# Nanobody variants against a bacterial dTTP/UTP pyrophosphatase

Target, a bacterial dTTP/UTP pyrophosphatase: MDSLNLVLASASPRRRQLLASLGLACEVAPTHIDETPLPGEDPADYARRLAAEKAVAGAARHPPGRLLLAADTVVALGREILGKPADEQDAARMLRRLSGRTHEVHTAVAARQDDSTAMRLATTEVTFRSLRDSEIEAYVGSGEPLDKAGAYGIQGVAAIFVTRLSGSYSGVVGLPLCETAELLREFGVEVPGLATGGDA

Starting nanobody, numbered sequentially along the chain: DVQLVESGGGLVQPGGSLRLSCAASGDISRILLMGWYRQAPGKQRELVATIASLGSPNYADSVKGRFTISRDNAKNTVYLQMNSLRPEDTAVYYCNALRLISRDTLRDYWGQGTLVTVSS

Predicted complex (target, then binder):
């Protein structure tokens, strides 16, 4: 199978690990684009746009025939996009905003090969219990939230904040594996060991 | 549906310049990205440049520093300024729009193409 054809246009270790968990080898070649949100942009549309832009930009840096996979993860509270916190105070502010509420995590994954682009969006509702100020301060002090949208990572200590999750757990981590597998199948890439007869 | 109409192709000598235009019409809401591709005879279509409404432009390595993509949002038109043209730039140039047609589906739209010939 064409693992040499697959390129992950992301620097995220989490996305690389998730893809590897499917048994899919890939080249990692991060793509840099302008990630400024458009005024009033819907958070799901923002995630879609960035994933698509990364896939198209990434494809331009590689020979024809390569399959580019890109993703973007957005944490939203209503219409507000919660990016990576600027500092510890901002991280604490974000966590207080999420405390006791349900927010959405949108991860778009886009694939591009030659003239074809396809996409999937996974939207997950994540509910936090009420958080005490002391545990917010301790979590922020750990450093775990500082490089993550919404100031938390579900794979780590912040898992103890989550009372309900409806959608894709792997999407909240950074790459929705069900949607990614379906998307890769559209381009003829099957998850090893689960390929059906005649497909690969 | 989106309609894309290219113009500005032609014959030019090496070292010359051309400016391509792509006018978009129809259902142009939710276009995420526009760009230029080219296809020389017997070759696959390849990306030349892309531009989003507020994003930075992006270029193929073979055209960096020679080509400039820009857009006029009021006219729904994207331009490709091609300078220092080489025989290797000879191709049919296609405008592309990548549009979100549902929550989970993207679609490429293509123009009919405009021929650029760089010949001494």
């Amino acid at each position: 199978m064409d693992s040499l054809n697959l390129v992950l246009a992301s620097a995220s270790p989490r996305r690389r690990q998730l893809l590897a968990s499917l048994g899919l080898a890939c080249e990692v070649a991060p793509t840099h684009i302008d990630e400024t949100p458009l005024p009033g942009e819907d958070p799901a549309d923002y995630a879609r746009r960035l994933a698509a832009e990364k896939a198209v930009a990434g494809a331009a840096r590689h020979p024809p025939g390569r399959l580019l996979l890109a993703a973007d993860t957005v944490v939203a509270l209503g219409r507000e996009i919660l990016g990576k916190p600027a500092d510890e105070q901002d991280a604490a502010r974000m966590l207080r905003r999420l405390s006791g509420r349900t927010h959405e995590v949108h991860t778009a994954v886009a694939a591009r090969q030659d003239d074809s682009t396809a996409m999937r969006l996974a939207t997950t509702e994540v509910t936090f219990r009420s958080l005490r100020d002391s545990e917010i301060e301790a979590y922020v002090g750990s450093g775990e939230p500082l490089d993550k949208a919404g100031a938390y990572g579900i794979q780590g200590v912040a898992a103890i904040f989550v009372t309900r999750l409806s959608g894709s757990y792997s999407g909240v981590v950074g790459l929705p594996l069900c949607e990614t597998a379906e998307l890769l199948r559209e381009f003829g890439v099957e998850v090893p060991g689960l390929a059906t007869g005649g497909d690969a | 549906d989106v309609q894309l109409v290219e113009s500005g192709g032609g014959l030019v000598q090496p070292g010359g310049s051309l400016r391509l235009s792509c006018a978009a019409s129809g259902d142009i809401s939710r276009i995420l990205l526009m760009g230029w591709y080219r296809q020389a005879p017997g070759k696959q279509r390849e990306l030349v440049a892309t531009i989003a409404s507020l994003g930075s432009p992006n270029y193929a390595d073979s055209v960096k520093g020679r080509f400039t993509i820009s857009r006029d949002n009021a006219k729904n038109t994207v331009y490709l300024q091609m300078n220092s043209l080489r025989p290797e730039d000879t191709a049919v140039y296609y405008c592309n729009a990548l549009r979100l047609i549902s929550r989970d589906t993207l679609r490429d739209y293509w123009g009919q193409g405009t021929l650029v010939t760089v010949s001494s």

All structures and binding outcomes here are computed predictions, not measurements.

## 1. Positions 98 and 108

Swapping the binder's leucine 98 to phenylalanine and aspartate 108 to arginine, both in CDR3, is predicted to weaken binding sharply. Leu98 originally rests on target Thr117, while Asp108 pairs with target Arg112 and hydrogen-bonds to the Thr117 backbone. The variant has no reliable docked structure, possibly through crowding or charge repulsion.

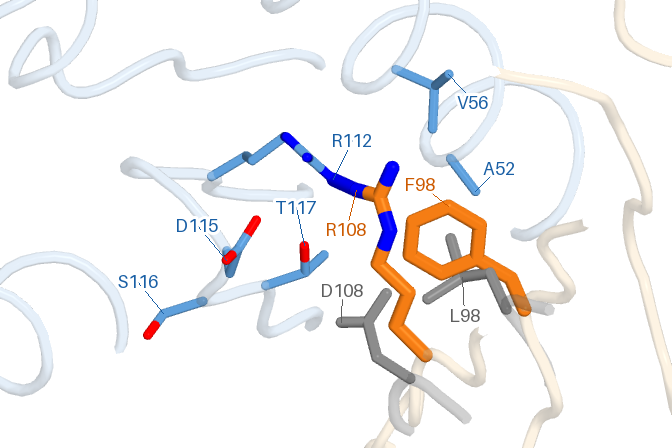
Leucine 98 to phenylalanine and aspartate 108 to arginine near target Arg112 and Thr117, with old side chains gray, new ones orange and target residues blue. These views use one predicted model apiece and draw its polar contacts as dashes; some don't hold up in repeat predictions, and the text doesn't count them.

## 2. Positions 104 and 108

Changing CDR3 aspartate 104 to arginine and aspartate 108 to glycine is predicted to be harmless, with no real gain. Arg104 settles against target Arg120, which the aspartate only grazed, while Gly108 gives up the salt bridge to target Arg112. The effects may cancel. The starting design remains the current lead.

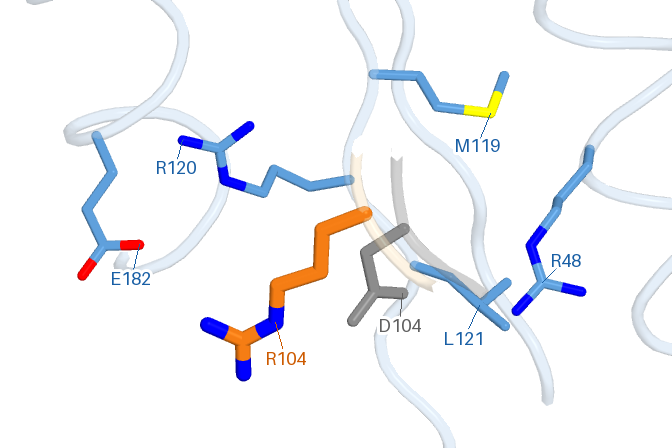
Aspartate 104 to arginine near target Met119, Arg120 and Leu121.

## 3. Positions 33 and 52

Leucine 33 to valine in CDR1, with alanine 52 to threonine in CDR2, is predicted to boost binding greatly. Val33 keeps the contacts with target Glu53 and Val56, and the larger Thr52 packs against Glu53, which alanine scarcely reached. The pair may seat the loops better on this helix. This variant becomes the current lead.

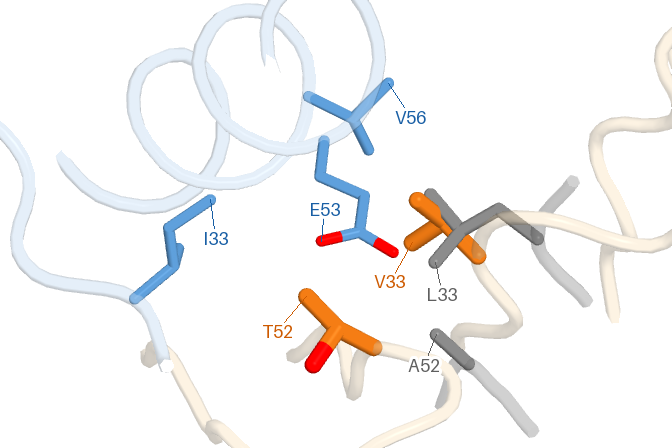
Leucine 33 to valine and alanine 52 to threonine beside target Ile33, Glu53 and Val56.

## 4. Position 33

Valine 33 to isoleucine is predicted to leave binding essentially unchanged. The extra carbon reaches target Ala57 in addition to Glu53 and Val56, apparently without benefit. Valine stays.

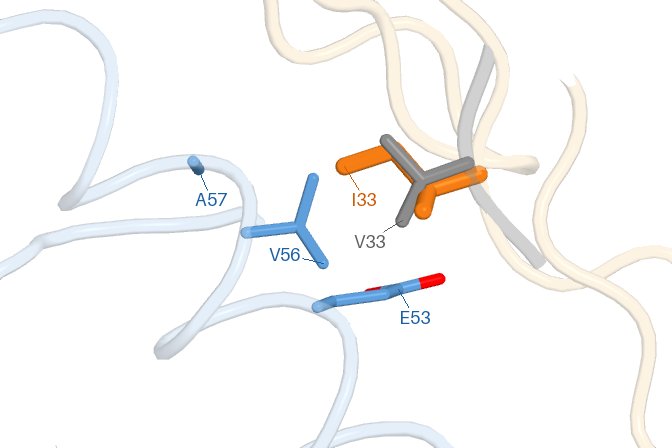
Valine 33 to isoleucine against target Glu53, Val56 and Ala57.

## 5. Position 54

In CDR2, leucine 54 to tryptophan is predicted to be very harmful. Leucine lies against the target loop at Asp34, Thr36 and Leu38. Tryptophan keeps these contacts, reaches target Pro39 and hydrogen-bonds to Asp34, so the contacts alone do not explain the loss.

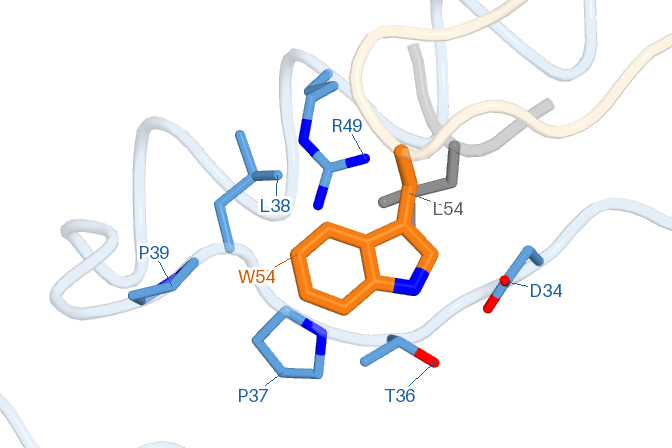
Leucine 54 to tryptophan beside target Asp34, Thr36, Leu38 and Pro39.

## 6. Positions 58 and 59

Asparagine 58 to arginine and tyrosine 59 to glutamine, both in CDR2, are predicted to diminish binding greatly. Arg58 retains target Ala57, adds Ala60 and hydrogen-bonds to the target's His32 backbone. Gln59 loses tyrosine's faint contact with target Ala60 and Arg61. A long, positive side chain near Arg61 may be unfavorable, though either swap could be responsible.

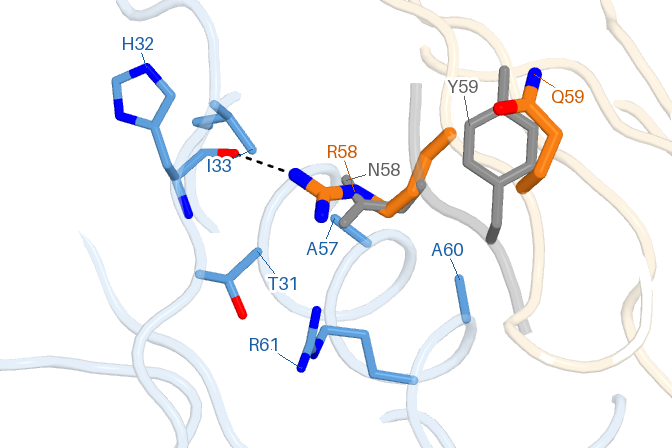
Asparagine 58 to arginine and tyrosine 59 to glutamine near target His32, Ala57, Ala60 and Arg61.

## 7. Positions 59 and 98

Combining tyrosine 59 to phenylalanine with leucine 98 to tyrosine is predicted to weaken binding severely, and no dependable pose emerges. Tyr59 only skims the target, so suspicion falls more on the aromatic ring replacing Leu98 against target Thr117.

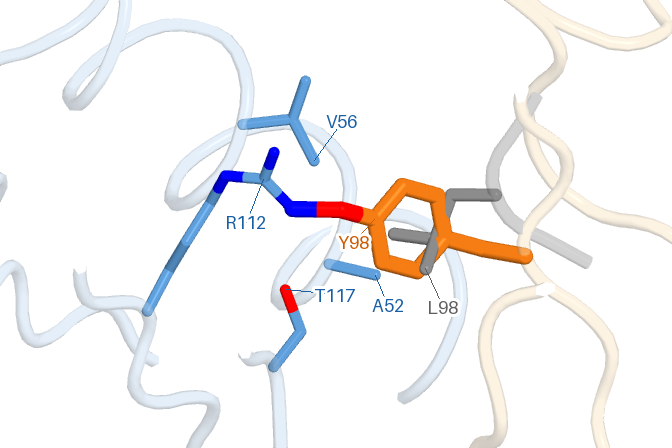
Leucine 98 to tyrosine near target Val56, Arg112 and Thr117.

## 8. Position 96

Lengthening CDR3 asparagine 96 to glutamine is predicted to be harmful. Both amides merely brush target Arg112, leaving the loss unexplained by contacts.

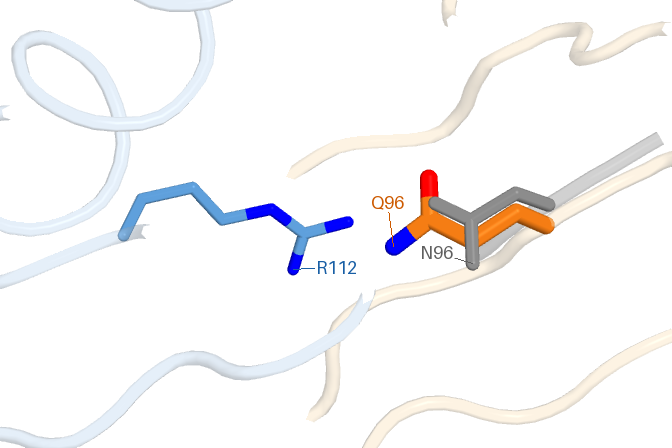
Asparagine 96 to glutamine near target Arg112.

## 9. Positions 32, 33, 50 and 106

This variant takes leucine 32 to asparagine, valine 33 to arginine, threonine 50 to tryptophan and leucine 106 to tryptophan, and is predicted to diminish binding drastically. In the current lead, Leu32 meets target Arg49, Val33 and Thr50 share target Val56, and Leu106 covers target Thr117 and Met119. No convincing complex forms, perhaps because the larger side chains overcrowd these sites.

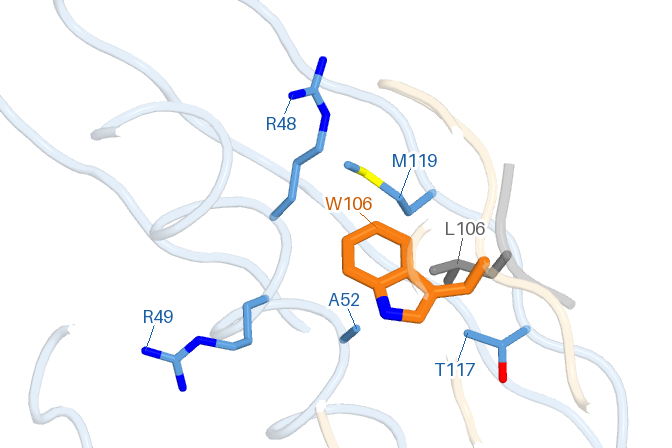
Leucine 106 to tryptophan near target Ala52, Thr117 and Met119.

## 10. Position 103

Reversing a CDR3 charge, arginine 103 to glutamate, is predicted to be strongly harmful. Glutamate preserves the packing and backbone hydrogen bond with target Arg48, and replaces a like-charge encounter with a salt bridge. These favorable-looking contacts do not account for the result.

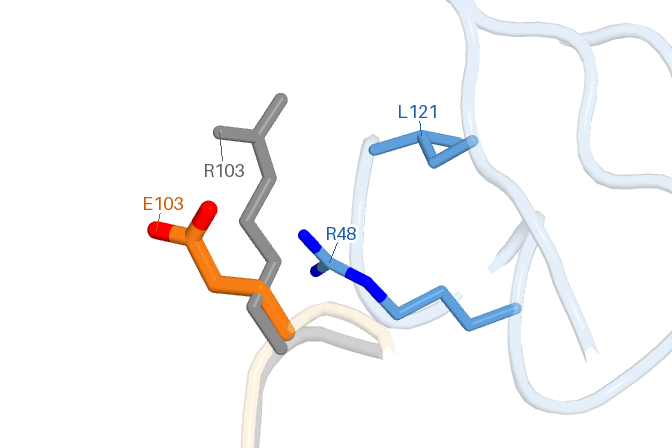
Arginine 103 to glutamate near target Arg48 and Leu121.

## 11. Position 32

Shortening CDR1 leucine 32 to valine is predicted to strengthen binding. Valine still rests on target Arg49, and binder Leu106 now reaches target Ala52. The smaller side chain may let the loops settle closer to the helix. This variant becomes the current lead.

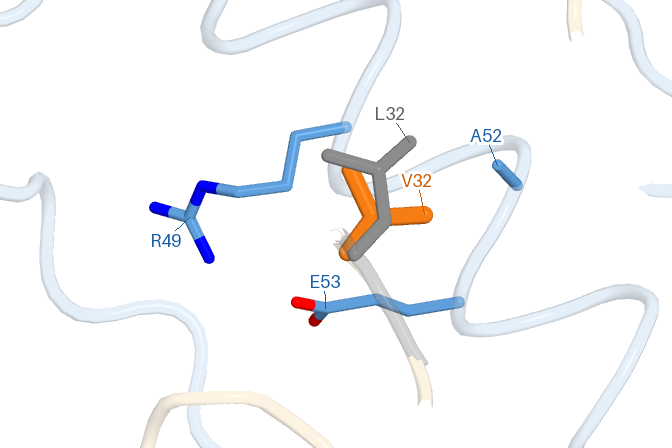
Leucine 32 to valine beside target Arg49, Ala52 and Glu53.

## 12. Positions 30, 52, 98 and 106

Together, arginine 30 to asparagine, threonine 52 to tyrosine, leucine 98 to asparagine and leucine 106 to tyrosine are predicted to weaken binding greatly. They remove the charge that pairs with target Asp45, add bulk beside target Glu53 and replace both leucines on target Thr117. The variant finds no reliable pose, and no swap can be singled out.

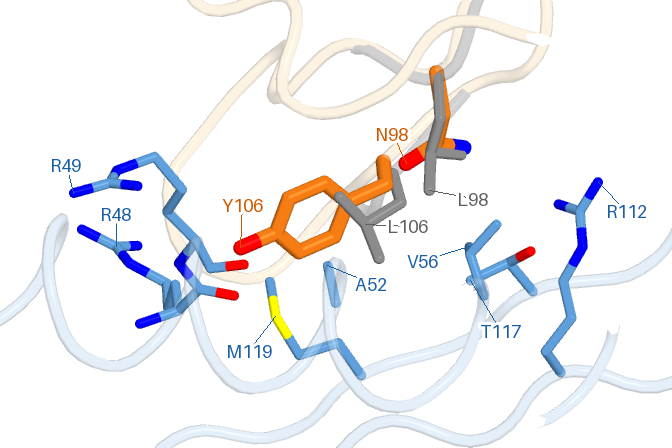
Leucine 98 to asparagine and leucine 106 to tyrosine, overlaid on the current lead's pose near target Ala52, Thr117 and Met119.

## 13. Position 58

Asparagine 58 to tryptophan is predicted to be very harmful. The contact shifts from target Ala57 to Ala60. Meanwhile, binder Leu47 loses target Ala59, Thr50 loses target Val56, and Ser56 loses its hydrogen bond to the target's Asp34 backbone. The ring seems to pry its neighbors away, suggesting little room for bulk here.

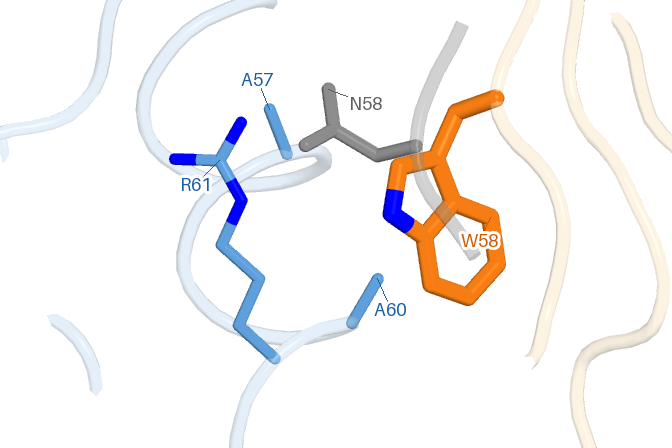
Asparagine 58 to tryptophan near target Ala57, Ala60 and Arg61.

## 14. Position 103

Arginine 103 to glutamine is predicted to be harmless, but no better. Both the like-charge encounter and the steady contacts with target Arg48 disappear, which suggests arginine contributes little overall. The current lead stands.

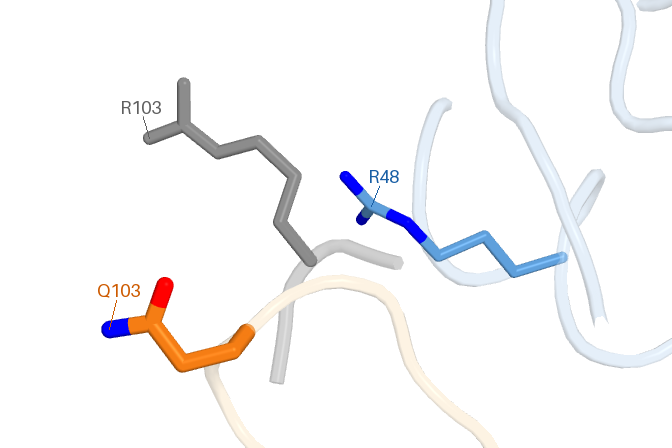
Arginine 103 to glutamine beside target Arg48.

## 15. Positions 31, 53, 58 and 103

Isoleucine 31 to valine, serine 53 to arginine, asparagine 58 to aspartate and arginine 103 to glycine are together predicted to be helpful. Position 31 still makes no steady target contact. Arg53 packs against target Leu38, which serine only grazed, and forms a backbone hydrogen bond with target Glu53. Asp58, close to asparagine in size, keeps target Ala57 and adds a salt bridge to target Arg61.

Gly103 retains the backbone hydrogen bond to target Arg48 without the positive charge, and neighboring Asp104 now pairs with that arginine. Better charge matching may explain the gain, though the swaps cannot be separated. All four enter the current lead.

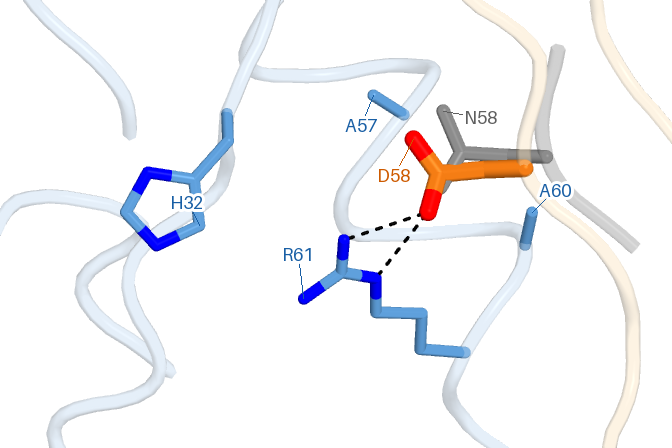
Asparagine 58 to aspartate near target Ala57, Ala60 and Arg61.

## 16. Positions 30, 54, 59 and 104

Swapping arginine 30 to alanine, leucine 54 to histidine, tyrosine 59 to isoleucine and aspartate 104 to valine is predicted to diminish binding. His54 keeps its loop contacts and adds a hydrogen bond to the target's Thr36 backbone, while position 59 stays peripheral. Ala30 and Val104 forfeit the salt bridges to target Asp45 and Arg48, a plausible source of the loss.

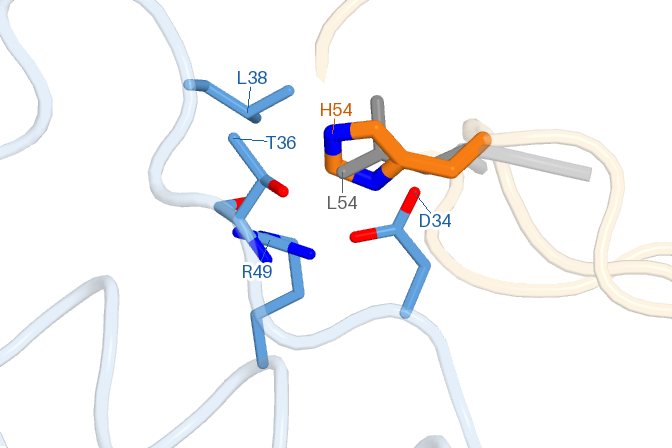
Leucine 54 to histidine beside target Asp34, Thr36 and Leu38.

## 17. Positions 53, 98, 104 and 106

Arginine 53 to isoleucine, leucine 98 to tyrosine, aspartate 104 to serine and leucine 106 to isoleucine are predicted to weaken binding sharply. Ile53 loses the hydrogen bond with target Glu53, Ser104 drops out of the interface, and Ile106 no longer reaches target Met119. Tyr98 leaves target Thr117 for Val56 and Arg112, hydrogen-bonding to the latter and possibly displacing binder Asp108, whose salt bridge disappears.

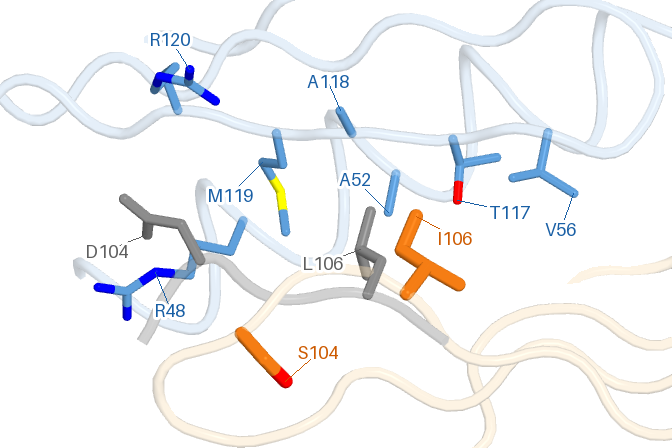
Aspartate 104 to serine and leucine 106 to isoleucine near target Arg48, Thr117, Met119 and Arg120.

## 18. Positions 33, 53, 56 and 59

A variant with valine 33 to arginine, arginine 53 to serine, serine 56 to leucine and tyrosine 59 to alanine is predicted to be severely harmful, and yields no trustworthy pose. Arg33 may fit poorly against target Val56, and Leu56 lacks the hydroxyl that could bond to the target's Asp34 backbone. The individual effects are unknown.

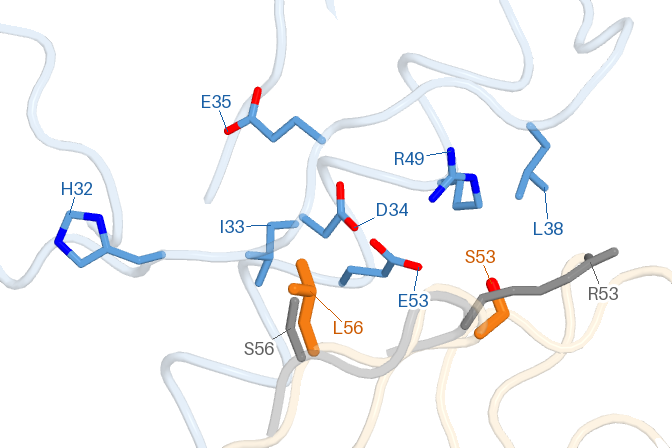
Arginine 53 to serine and serine 56 to leucine, overlaid on the current lead's pose near target Ile33, Asp34, Leu38 and Glu53.

## What the predictions favor

The best design overall is variant 15, which also carries the swaps from variants 3 and 11. It has a confidently modelled interface and is predicted to bind far better than the starting nanobody.

Final sequence: DVQLVESGGGLVQPGGSLRLSCAASGDISRVVVMGWYRQAPGKQRELVATITRLGSPDYADSVKGRFTISRDNAKNTVYLQMNSLRPEDTAVYYCNALRLISGDTLRDYWGQGTLVTVSS

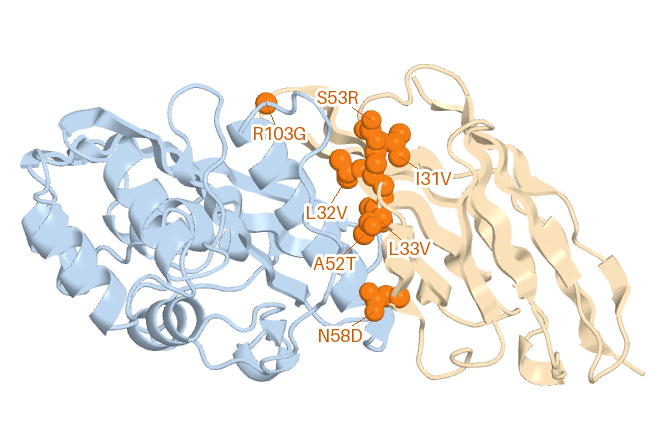
The final complex, with the target pale blue, the binder pale orange and side chains that differ from the start as orange spheres.

The predictions favor compact side chains against the target helix running from Asp45 to Arg61: valine at binder position 32, valine or isoleucine at 33, and threonine at 50 and 52. Binder Arg53, Leu54 and Ser56 engage the target loop from Ile33 to Leu38. Leu98 and Leu106 cover the target strand at Thr117 and Met119, and every variant replacing either fares much worse, though always alongside other swaps.

Around this packing, the favored design matches charges. Binder Arg30 pairs with target Asp45, framework Arg45 with target Asp115, Asp58 with target Arg61, Asp104 with target Arg48, and Asp108 with target Arg112. Glycine suffices at binder position 103, where the contact runs through the backbone.

The clearest swaps to avoid are tryptophan at 54 or 58, glutamine at 96 and glutamate at 103. Aromatics at 98 or 106 and arginine at 33 are also suspect. On this target, an added hydrogen bond or salt bridge does not by itself mean stronger predicted binding.